# Fitting an antibody to a helical patch on the ferric uptake regulation protein

A surface that mixes small residues, aromatic rings and opposite charges poses an awkward chemical problem. A binder must cover the nonpolar parts closely while finding partners for the polar groups it takes out of water. The ferric uptake regulation protein, a bacterial regulator of iron homeostasis, offered such a surface to an antibody Fv.

Target sequence: MDQTSLRGAGMKATYPRLKILELFELYPERHLSAADVYRLLMQSRVDIGLATVYRVLGQLSHAGLLARHQFDAQTSVFELAAKGQHDHLVCTACGAVAESSDPAIAEQARRRAARHGFVLDSYSLSLYGRCAQCRNAIKGVFE

Starting Fv: VH: QVQLQQSGAELMKPGASVKISCKATGYSFTNFTSAWVKQRPGHGLEWIGEISSEVGIINYNEKFKGKATFTADTSSNTAYMQLSSLTSEDSAVYYCARVVINLYVLAYWGQGTTLTVSS VL: DIQMTQTTSSLSASLGDRVTISCRASQDIDDTLNWYQQKPDGTVKLLIYYTDKLYSGVPSRFSGSGSGTDYSLTISNLEQEDIATYFCQQEFSSRSTFGGGTKLEIK

Backbone model:
């Protein structure tokens, strides 16, 4: 239970907030949309409506407990902010998201910022292409 | 500018079925949630259920299971509700409503469709 | 299902009055409470969402408050156009419900 995380962010520990944070801890490798969260709650027989899911995800993101990403034009996805800095590889064909961390890229980002007189606090990198599965499917019917 | 236009009033016999349409005009939404609401004369609003194309779900009020059936045609931006095995208790005004993007509340309401079931 | 109760079915007030309409949920709904206005012609409009957020285009004389199970809608400086029936709605659970409504009349 993440009651301590909610209190540290100045948030009341409500049932929907606790249940939604639990999902992100159960699926730490996934980037979950509001629809994904709602379906997982329904599968667990947790009766939290879609309106509540959208509101709570927004609250947790605003408080810095979740990181919000928009890898396509229409859908936001969320993950635990405590996972730390990492990069994303996004499949443009199927939407799969892989996580990556490369110290050489982070170092180059810091050096680039320093050359312009900046001390780098953070960066965000998303790489768009086709995953191995979809690259293989280029030779198939479903391209 | 979003407007919901419902199909016109219906006069039906007991035992028949009716299908009420609700078309959105203005800006189109590729994914939407539409709710349906019943109001009998002298009564309050009664939530019948919702259909969400984004999540691929339909939620019915238990009272209306077997009575109401929801469908949606996202290409025409139209939601439908069919009411079956009509009785005089189905005589009411029926509203459709839609979620506004990013607020997820029923901000757009249709003008209502009056159904009269006469024995 | 979550029951929404508006104990006052009809309320009389004078123009210029401050009016408060109450709504009680059968369980904690975590501020997931909306208010709607239905005019005598049947037109339904959203007034307040998430307890206290004023919807676009709604006059500032409308306000909402509450938490947990107890919520209210306040109309300050009542105007003739405010004569309507007011409904609360919960969207906390996947099976939404409305209150029974409160009809606002002129004395």
């Amino acid at each position: 239970m993440d009651q301590t995380s909610l209190r540290g962010a100045g948030m009341k520990a409500t049932y929907p907030r606790l249940k939604i944070l639990e999902l992100f801890e159960l699926y730490p490798e996934r980037h979950l949309s509001a629809a994904d969260v709602y379906r997982l709650l329904m599968q667990s027989r947790v009766d939290i409506g879609l309106a509540t899911v959208y509101r709570v995800l927004g609250q947790l993101s605003h408080a810095g407990l979740l990181a919000r990403h928009q890898f396509d034009a229409q859908t936001s996805v969320f993950e635990l902010a405590a996972k730390g800095q990492h990069d994303h590889l996004v499949c443009t064909a199927c939407g799969a998201v892989a996580e990556s961390s490369d110290p050489a890229i982070a170092e180059q980002a810091r050096r680039r910022a320093a050359r312009h007189g900046f001390v780098l606090d953070s960066y965000s990198l998303s790489l768009y292409g086709r995953c191995a599965q979809c690259r293989n499917a280029i030779k198939g019917v479903f391209e | 500018q979003v407007q919901l236009q419902q199909s016109g009033a219906e006069l039906m016999k007991p035992g028949a079925s009716v299908k009420i349409s609700c078309k959105a005009t203005g800006y189109s939404f590729t994914n939407f949630t539409s709710a349906w609401v019943k109001q009998r004369p002298g009564h309050g609003l009664e939530w019948i259920g919702e259909i969400s194309s984004e999540v691929g779900i339909i939620n019915y009020n238990e009272k209306f299971k077997g009575k109401a059936t929801f469908t949606a045609d996202t290409s025409s931006n139209t939601a439908y509700m069919q009411l079956s095995s009509l009785t005089s208790e189905d005589s009411a005004v029926y509203y459709c409503a839609r979620v506004v993007i990013n607020l997820y509340v029923l901000a757009y309401w249709g003008q209502g469709t009056t159904l009269t079931v006469s024995s | 299902d979550i029951q929404m109760t508006q104990t006052t079915s009809s309320l009389s007030a004078s123009l210029g009055d401050r009016v408060t309409i109450s709504c009680r949920a059968s369980q904690d709904i975590d501020d997931t409470l909306n208010w709607y206005q239905q005019k005598p012609d049947g037109t339904v409009k959203l007034l307040i969402y998430y307890t206290d957020k004023l919807y676009s285009g709604v006059p500032s004389r409308f306000s909402g408050s509450g938490s947990g199970t107890d919520y209210s809608l306040t109309i300050s400086n009542l105007e003739q156009e405010d004569i309507a029936t007011y409904f609360c709605q919960q969207e906390f659970s996947s099976r939404s419900t409305f209150g029974g409504g409160t009809k606002l009349e002129i004395k």

All structures and outcomes described here were predicted by a model, and none came from an experiment. Numbering runs sequentially along each chain, without an antibody numbering scheme. Antibody residues are marked heavy or light, and unmarked residues belong to the target.

The site was mostly helical, including Y38, L50, A51, T52, Y54 and R55, with D47 and G49 in a loop. In the starting design, which served as the first baseline, the heavy chain mainly covered Y38, L50 and Y54. The light chain reached D47, G49, T52 and R55, and both chains touched A51.

## Heavy Y104M and light F92Y

Heavy Y104M with light F92Y left predicted affinity about the same. In CDR-H3, the flexible methionine covered L50, A51 and Y54, as the tyrosine had. In CDR-L3, the new tyrosine kept its contact with P16 and its backbone hydrogen bonds to G49 and T52, but no longer packed against T52. Light Y50 gained a hydrogen bond to Q59. The baseline stayed in place.

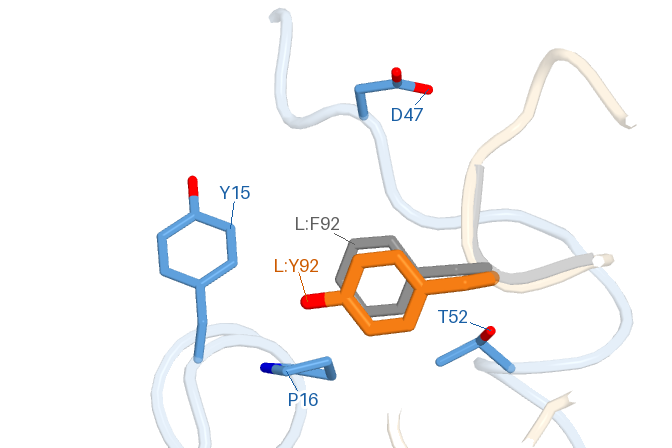
Light F92Y near Y15, P16, D47 and T52, with the old side chain in gray, the new one in orange and target residues in blue. These views use one predicted model apiece and draw its polar contacts as dashes; the text counts only contacts that most of the models share.

## Heavy Y104F and light E91M

Pairing heavy Y104F with light E91M made no appreciable predicted difference. Phenylalanine reached the same three target residues, suggesting that the tyrosine hydroxyl was dispensable. In CDR-L3, light E91 had rested against A51 and made a backbone hydrogen bond to T52, whereas methionine only grazed the area. Neither mutation was kept.

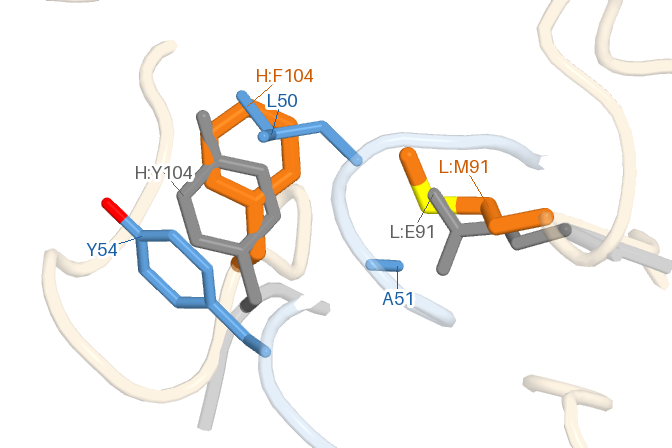
Heavy Y104F and light E91M beside L50, A51 and Y54.

## Light T32V and light F92Y

Light T32V with light F92Y produced a predicted gain. Valine resembles threonine in shape but has a methyl group in place of the hydroxyl. This CDR-L1 position gave up a hydrogen bond to R55 and packed against A51 and T52, while neighbouring light D31 formed a salt bridge with R55. Light Y92 preserved the phenylalanine's contacts.

The gain plausibly came from covering small helix residues while a carboxylate took up the arginine, although neither mutation was tested alone. This variant became the baseline.

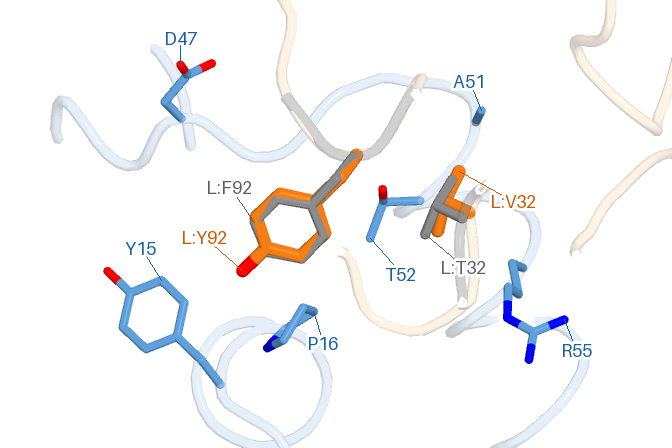
Light T32V and light F92Y among P16, A51, T52 and R55.

## Heavy Y104L and light D30S

A large predicted loss followed heavy Y104L with light D30S. The first replaced the ring over L50, A51 and Y54 with a branched side chain. The second removed a CDR-L1 carboxylate that lay against T14 in the baseline. The variant had no reliable binding pose, so contacts could not explain the loss, and it was discarded.

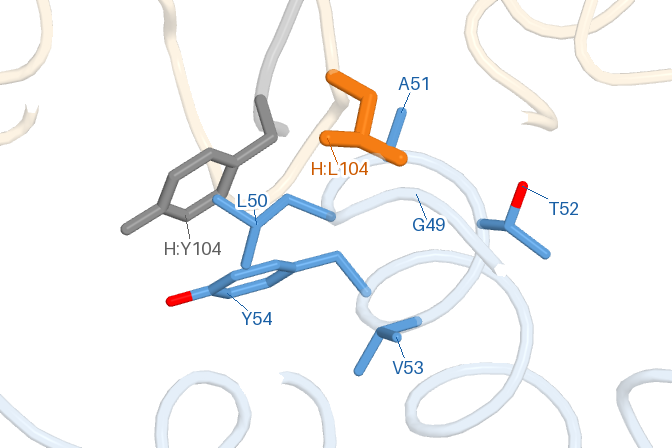
Heavy Y104L near L50, A51 and Y54, with the variant laid onto the earlier design's pose.

## Heavy N102A and light S94E

Predicted affinity fell sharply with heavy N102A and light S94E. Heavy position 102, in CDR-H3, only brushed Y54 before and after. In CDR-L3, glutamate kept the packing on Y38 and the backbone hydrogen bond to D47, but the serine's side-chain bond to D47 gave way to two negative charges close together. Repulsion was a likely contributor, and the baseline was retained.

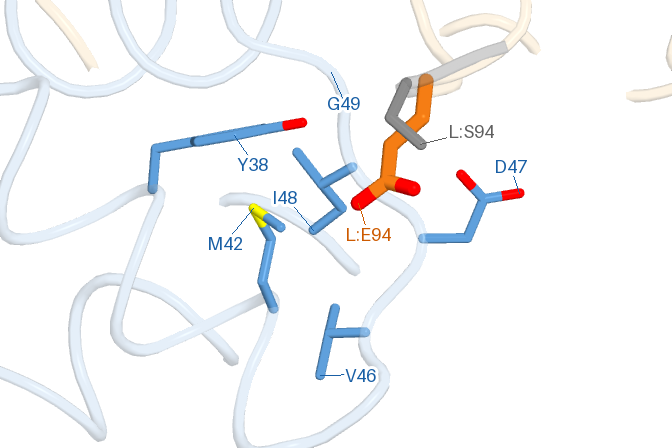
Light S94E beside Y38 and D47.

## Light V32Y and light Y50H

Light V32Y combined with light Y50H gave a large predicted loss and was dropped. A bulky ring replaced the valine over A51 and T52, and a smaller, more polar ring replaced the CDR-L2 tyrosine against R55. Crowding or poorer support for the arginine could have been responsible, but no dependable pose emerged to distinguish them.

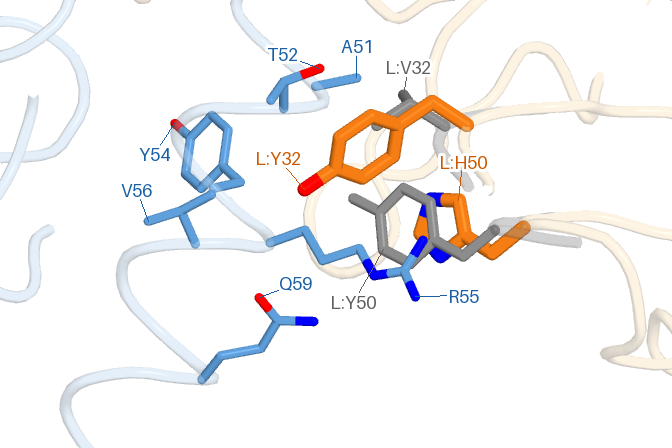
Light V32Y and light Y50H near A51, T52 and R55.

## Light V32L and light E91M

With light V32L and light E91M, predicted affinity fell. Leucine kept A51 and T52 covered and also reached R55, while methionine touched A51 but lacked the backbone hydrogen bond to T52. Light E91M had been tolerated in an earlier pairing, so the larger leucine, or the two side chains together, may have fitted poorly. The variant was set aside.

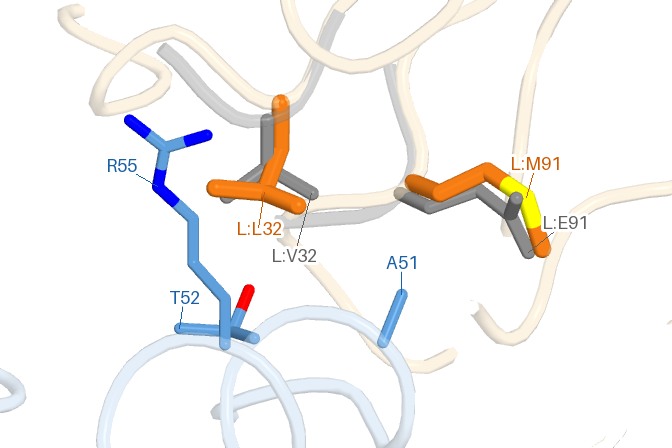
Light V32L and light E91M against A51, T52 and R55.

## Heavy N102L and light Y50K

Heavy N102L with light Y50K brought a steep predicted loss, leaving the baseline unchanged. Leucine replaced an asparagine on the fringe of Y54. Lysine replaced the ring against R55, and a positive charge would be expected to suit an arginine neighbour poorly. Without a trustworthy pose, that explanation remained conjecture.

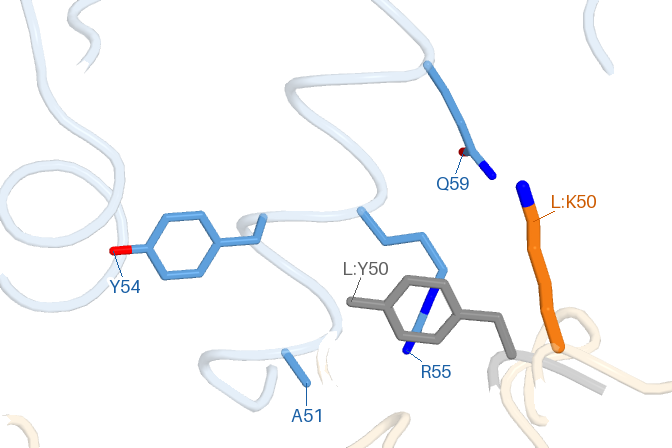
Light Y50K near Y54, R55 and Q59.

## Light V32E and light Y92S

Predicted affinity held roughly steady with light V32E and light Y92S. The glutamate left A51 but hydrogen-bonded to T52 and took over the R55 salt bridge from light D31. Serine lost the ring's contacts with P16 and T52, keeping only the backbone bond to G49.

Elsewhere, light D30 reached P16, heavy L103 made a backbone hydrogen bond to R55, and heavy Y104 lost L50. New polar contacts may have offset lost packing. The variant was not adopted.

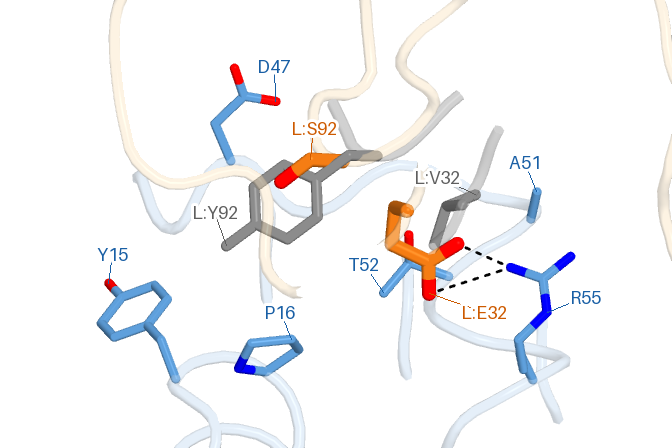
Light V32E and light Y92S among P16, A51, T52 and R55.

## Heavy I57K and light S93Y

Heavy I57K with light S93Y lowered predicted affinity. In CDR-H2, isoleucine had lain against Y38, whereas lysine merely skimmed M42. The new CDR-L3 tyrosine packed on D47, which the serine had hardly reached. Light S94 exchanged its side-chain bond to D47 and its packing on Y38 for a hydrogen bond to Y38. Reduced nonpolar cover of Y38 was a plausible cause, and both mutations were dropped.

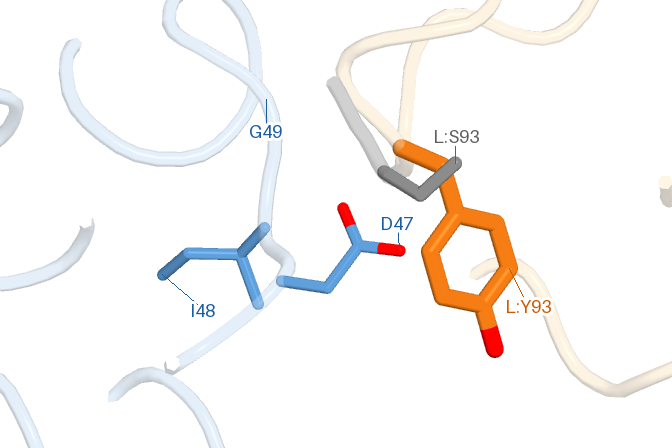
Light S93Y beside D47, I48 and G49.

## Light Y92F and light S93K

Light Y92F with light S93K was about neutral in the prediction, so the baseline stood. Phenylalanine reproduced the tyrosine's contacts. Lysine packed against D47 without forming a salt bridge, and light D30 lost T14. Light S94 rearranged just as in the previous variant, which suggested that this shift was tolerable and that the earlier loss lay more with heavy I57K.

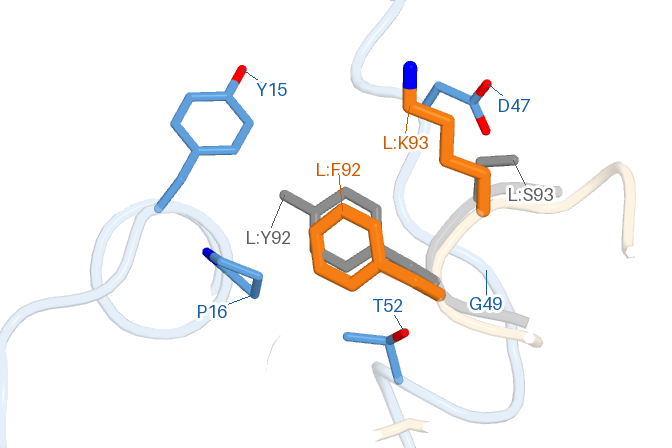
Light Y92F and light S93K near P16, D47, G49 and T52.

## Light D30Q and light S94V

Light D30Q and light S94V together caused a large predicted loss and were rejected. Glutamine still touched T14 but removed a negative charge. Valine kept the Y38 contact and the backbone bond to D47, yet had no hydroxyl to offer either residue. Heavy V55 also lost L50. These modest contact changes did not fully explain so large a fall.

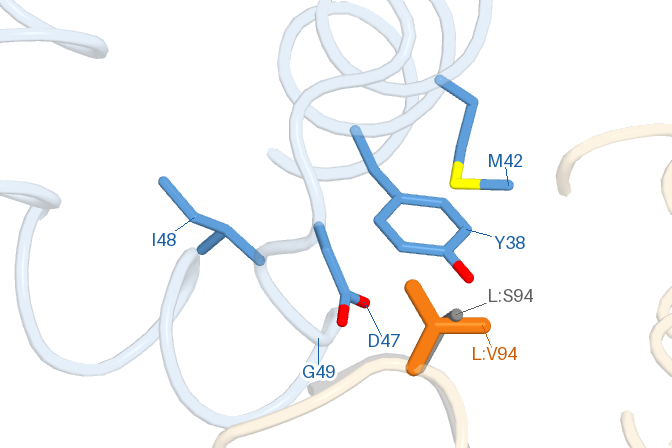
Light S94V between Y38 and D47.

## Light V32T and light S94K

Predicted affinity declined with light V32T and light S94K, and neither was carried forward. Threonine traded packing on A51 and T52 for hydrogen bonds to T52 and R55. The light D31 salt bridge disappeared, again tracking the valine. Lysine kept only the backbone bond to D47 and made no salt bridge, despite its complementary charge.

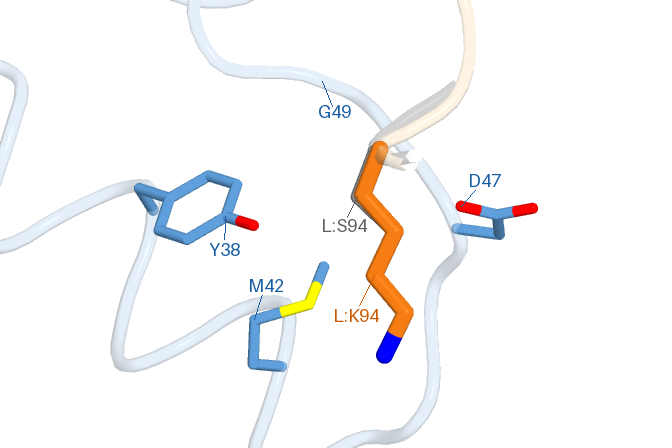
Light S94K near Y38, D47 and G49.

## Heavy V55S and heavy I57T

Heavy V55S with heavy I57T resulted in a predicted loss. The CDR-H2 valine had touched A35, Y38 and L50 and made a backbone hydrogen bond to R39, but serine retained only A35. Threonine left Y38 for M42, and light D30 lost T14. A new hydrogen bond from heavy E50 to Y38 apparently could not replace the nonpolar cover, so the baseline remained.

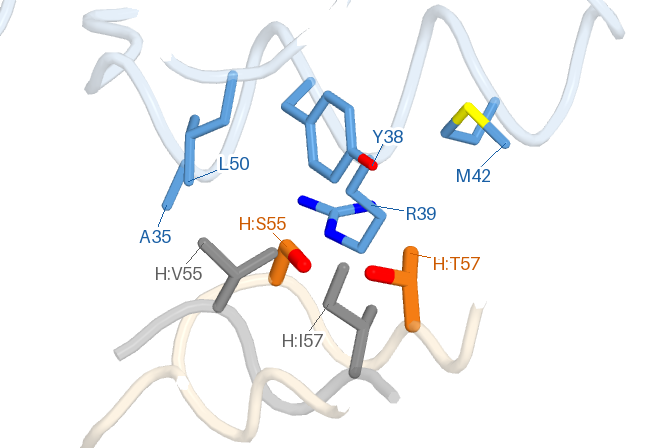
Heavy V55S and heavy I57T near A35, Y38, R39, M42 and L50.

## Heavy F29Y and heavy Y104H

Predicted affinity rose with heavy F29Y and heavy Y104H. In CDR-H1, the phenylalanine had made no steady target contact, whereas tyrosine packed against Q74. The smaller histidine ring still covered L50, A51 and Y54. Heavy N102 now packed on Y54, and light Y50 hydrogen-bonded to the backbone of A51. The compact ring may have let its neighbours settle closer, though the two mutations' contributions could not be separated. Both entered the baseline.

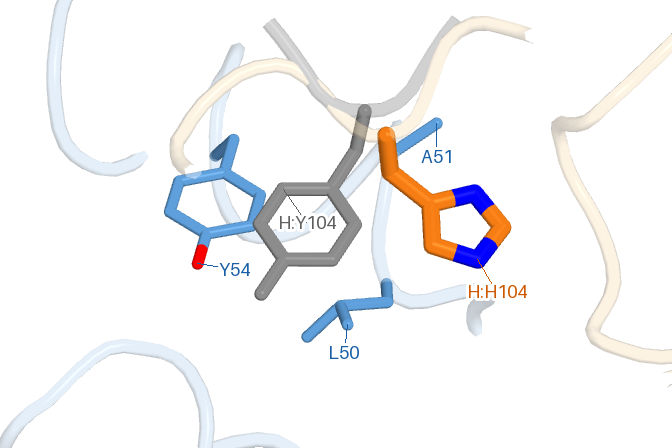
Heavy Y104H against L50, A51 and Y54.

## The resulting design

The best design carried heavy F29Y, heavy Y104H, light T32V and light F92Y. It showed a large predicted gain over the start, with moderate confidence in the modelled interface.

Final Fv: VH: QVQLQQSGAELMKPGASVKISCKATGYSYTNFTSAWVKQRPGHGLEWIGEISSEVGIINYNEKFKGKATFTADTSSNTAYMQLSSLTSEDSAVYYCARVVINLHVLAYWGQGTTLTVSS VL: DIQMTQTTSSLSASLGDRVTISCRASQDIDDVLNWYQQKPDGTVKLLIYYTDKLYSGVPSRFSGSGSGTDYSLTISNLEQEDIATYFCQQEYSSRSTFGGGTKLEIK

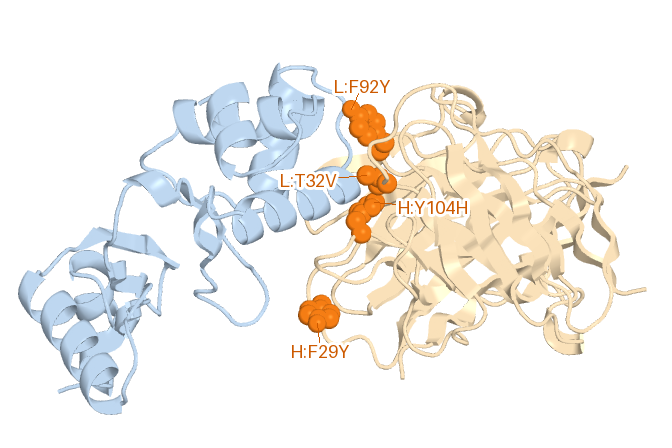
The whole final complex, with the target in pale blue, the binder in pale orange and side chains that differ from the start as orange spheres.

## What the target asks of a binder

The predictions favored close cover of the helix running from L50 to R55. Histidine at heavy 104 and valine at light 32 served in the best design, although tyrosine, phenylalanine and methionine were tolerated at heavy 104. R55 was best accompanied by light Y50 and a carboxylate, supplied by light D31. Around Y38, the predictions favored branched nonpolar residues at heavy 55 and 57, with a small hydroxyl at light 94 able to reach D47 or Y38.

Light 91 and 92 held G49 and T52 through backbone hydrogen bonds, and either phenylalanine or tyrosine at light 92 covered P16. Heavy Y29 extended the interface to Q74.

Because mutations came in pairs, the cautions are inferences. The predictions argued against leucine or tyrosine at light 32, polar replacements at heavy 55 and 57, and especially an acid beside D47 at light 94. Every variant that replaced light D30, light Y50, light S94 or heavy N102 lost predicted affinity.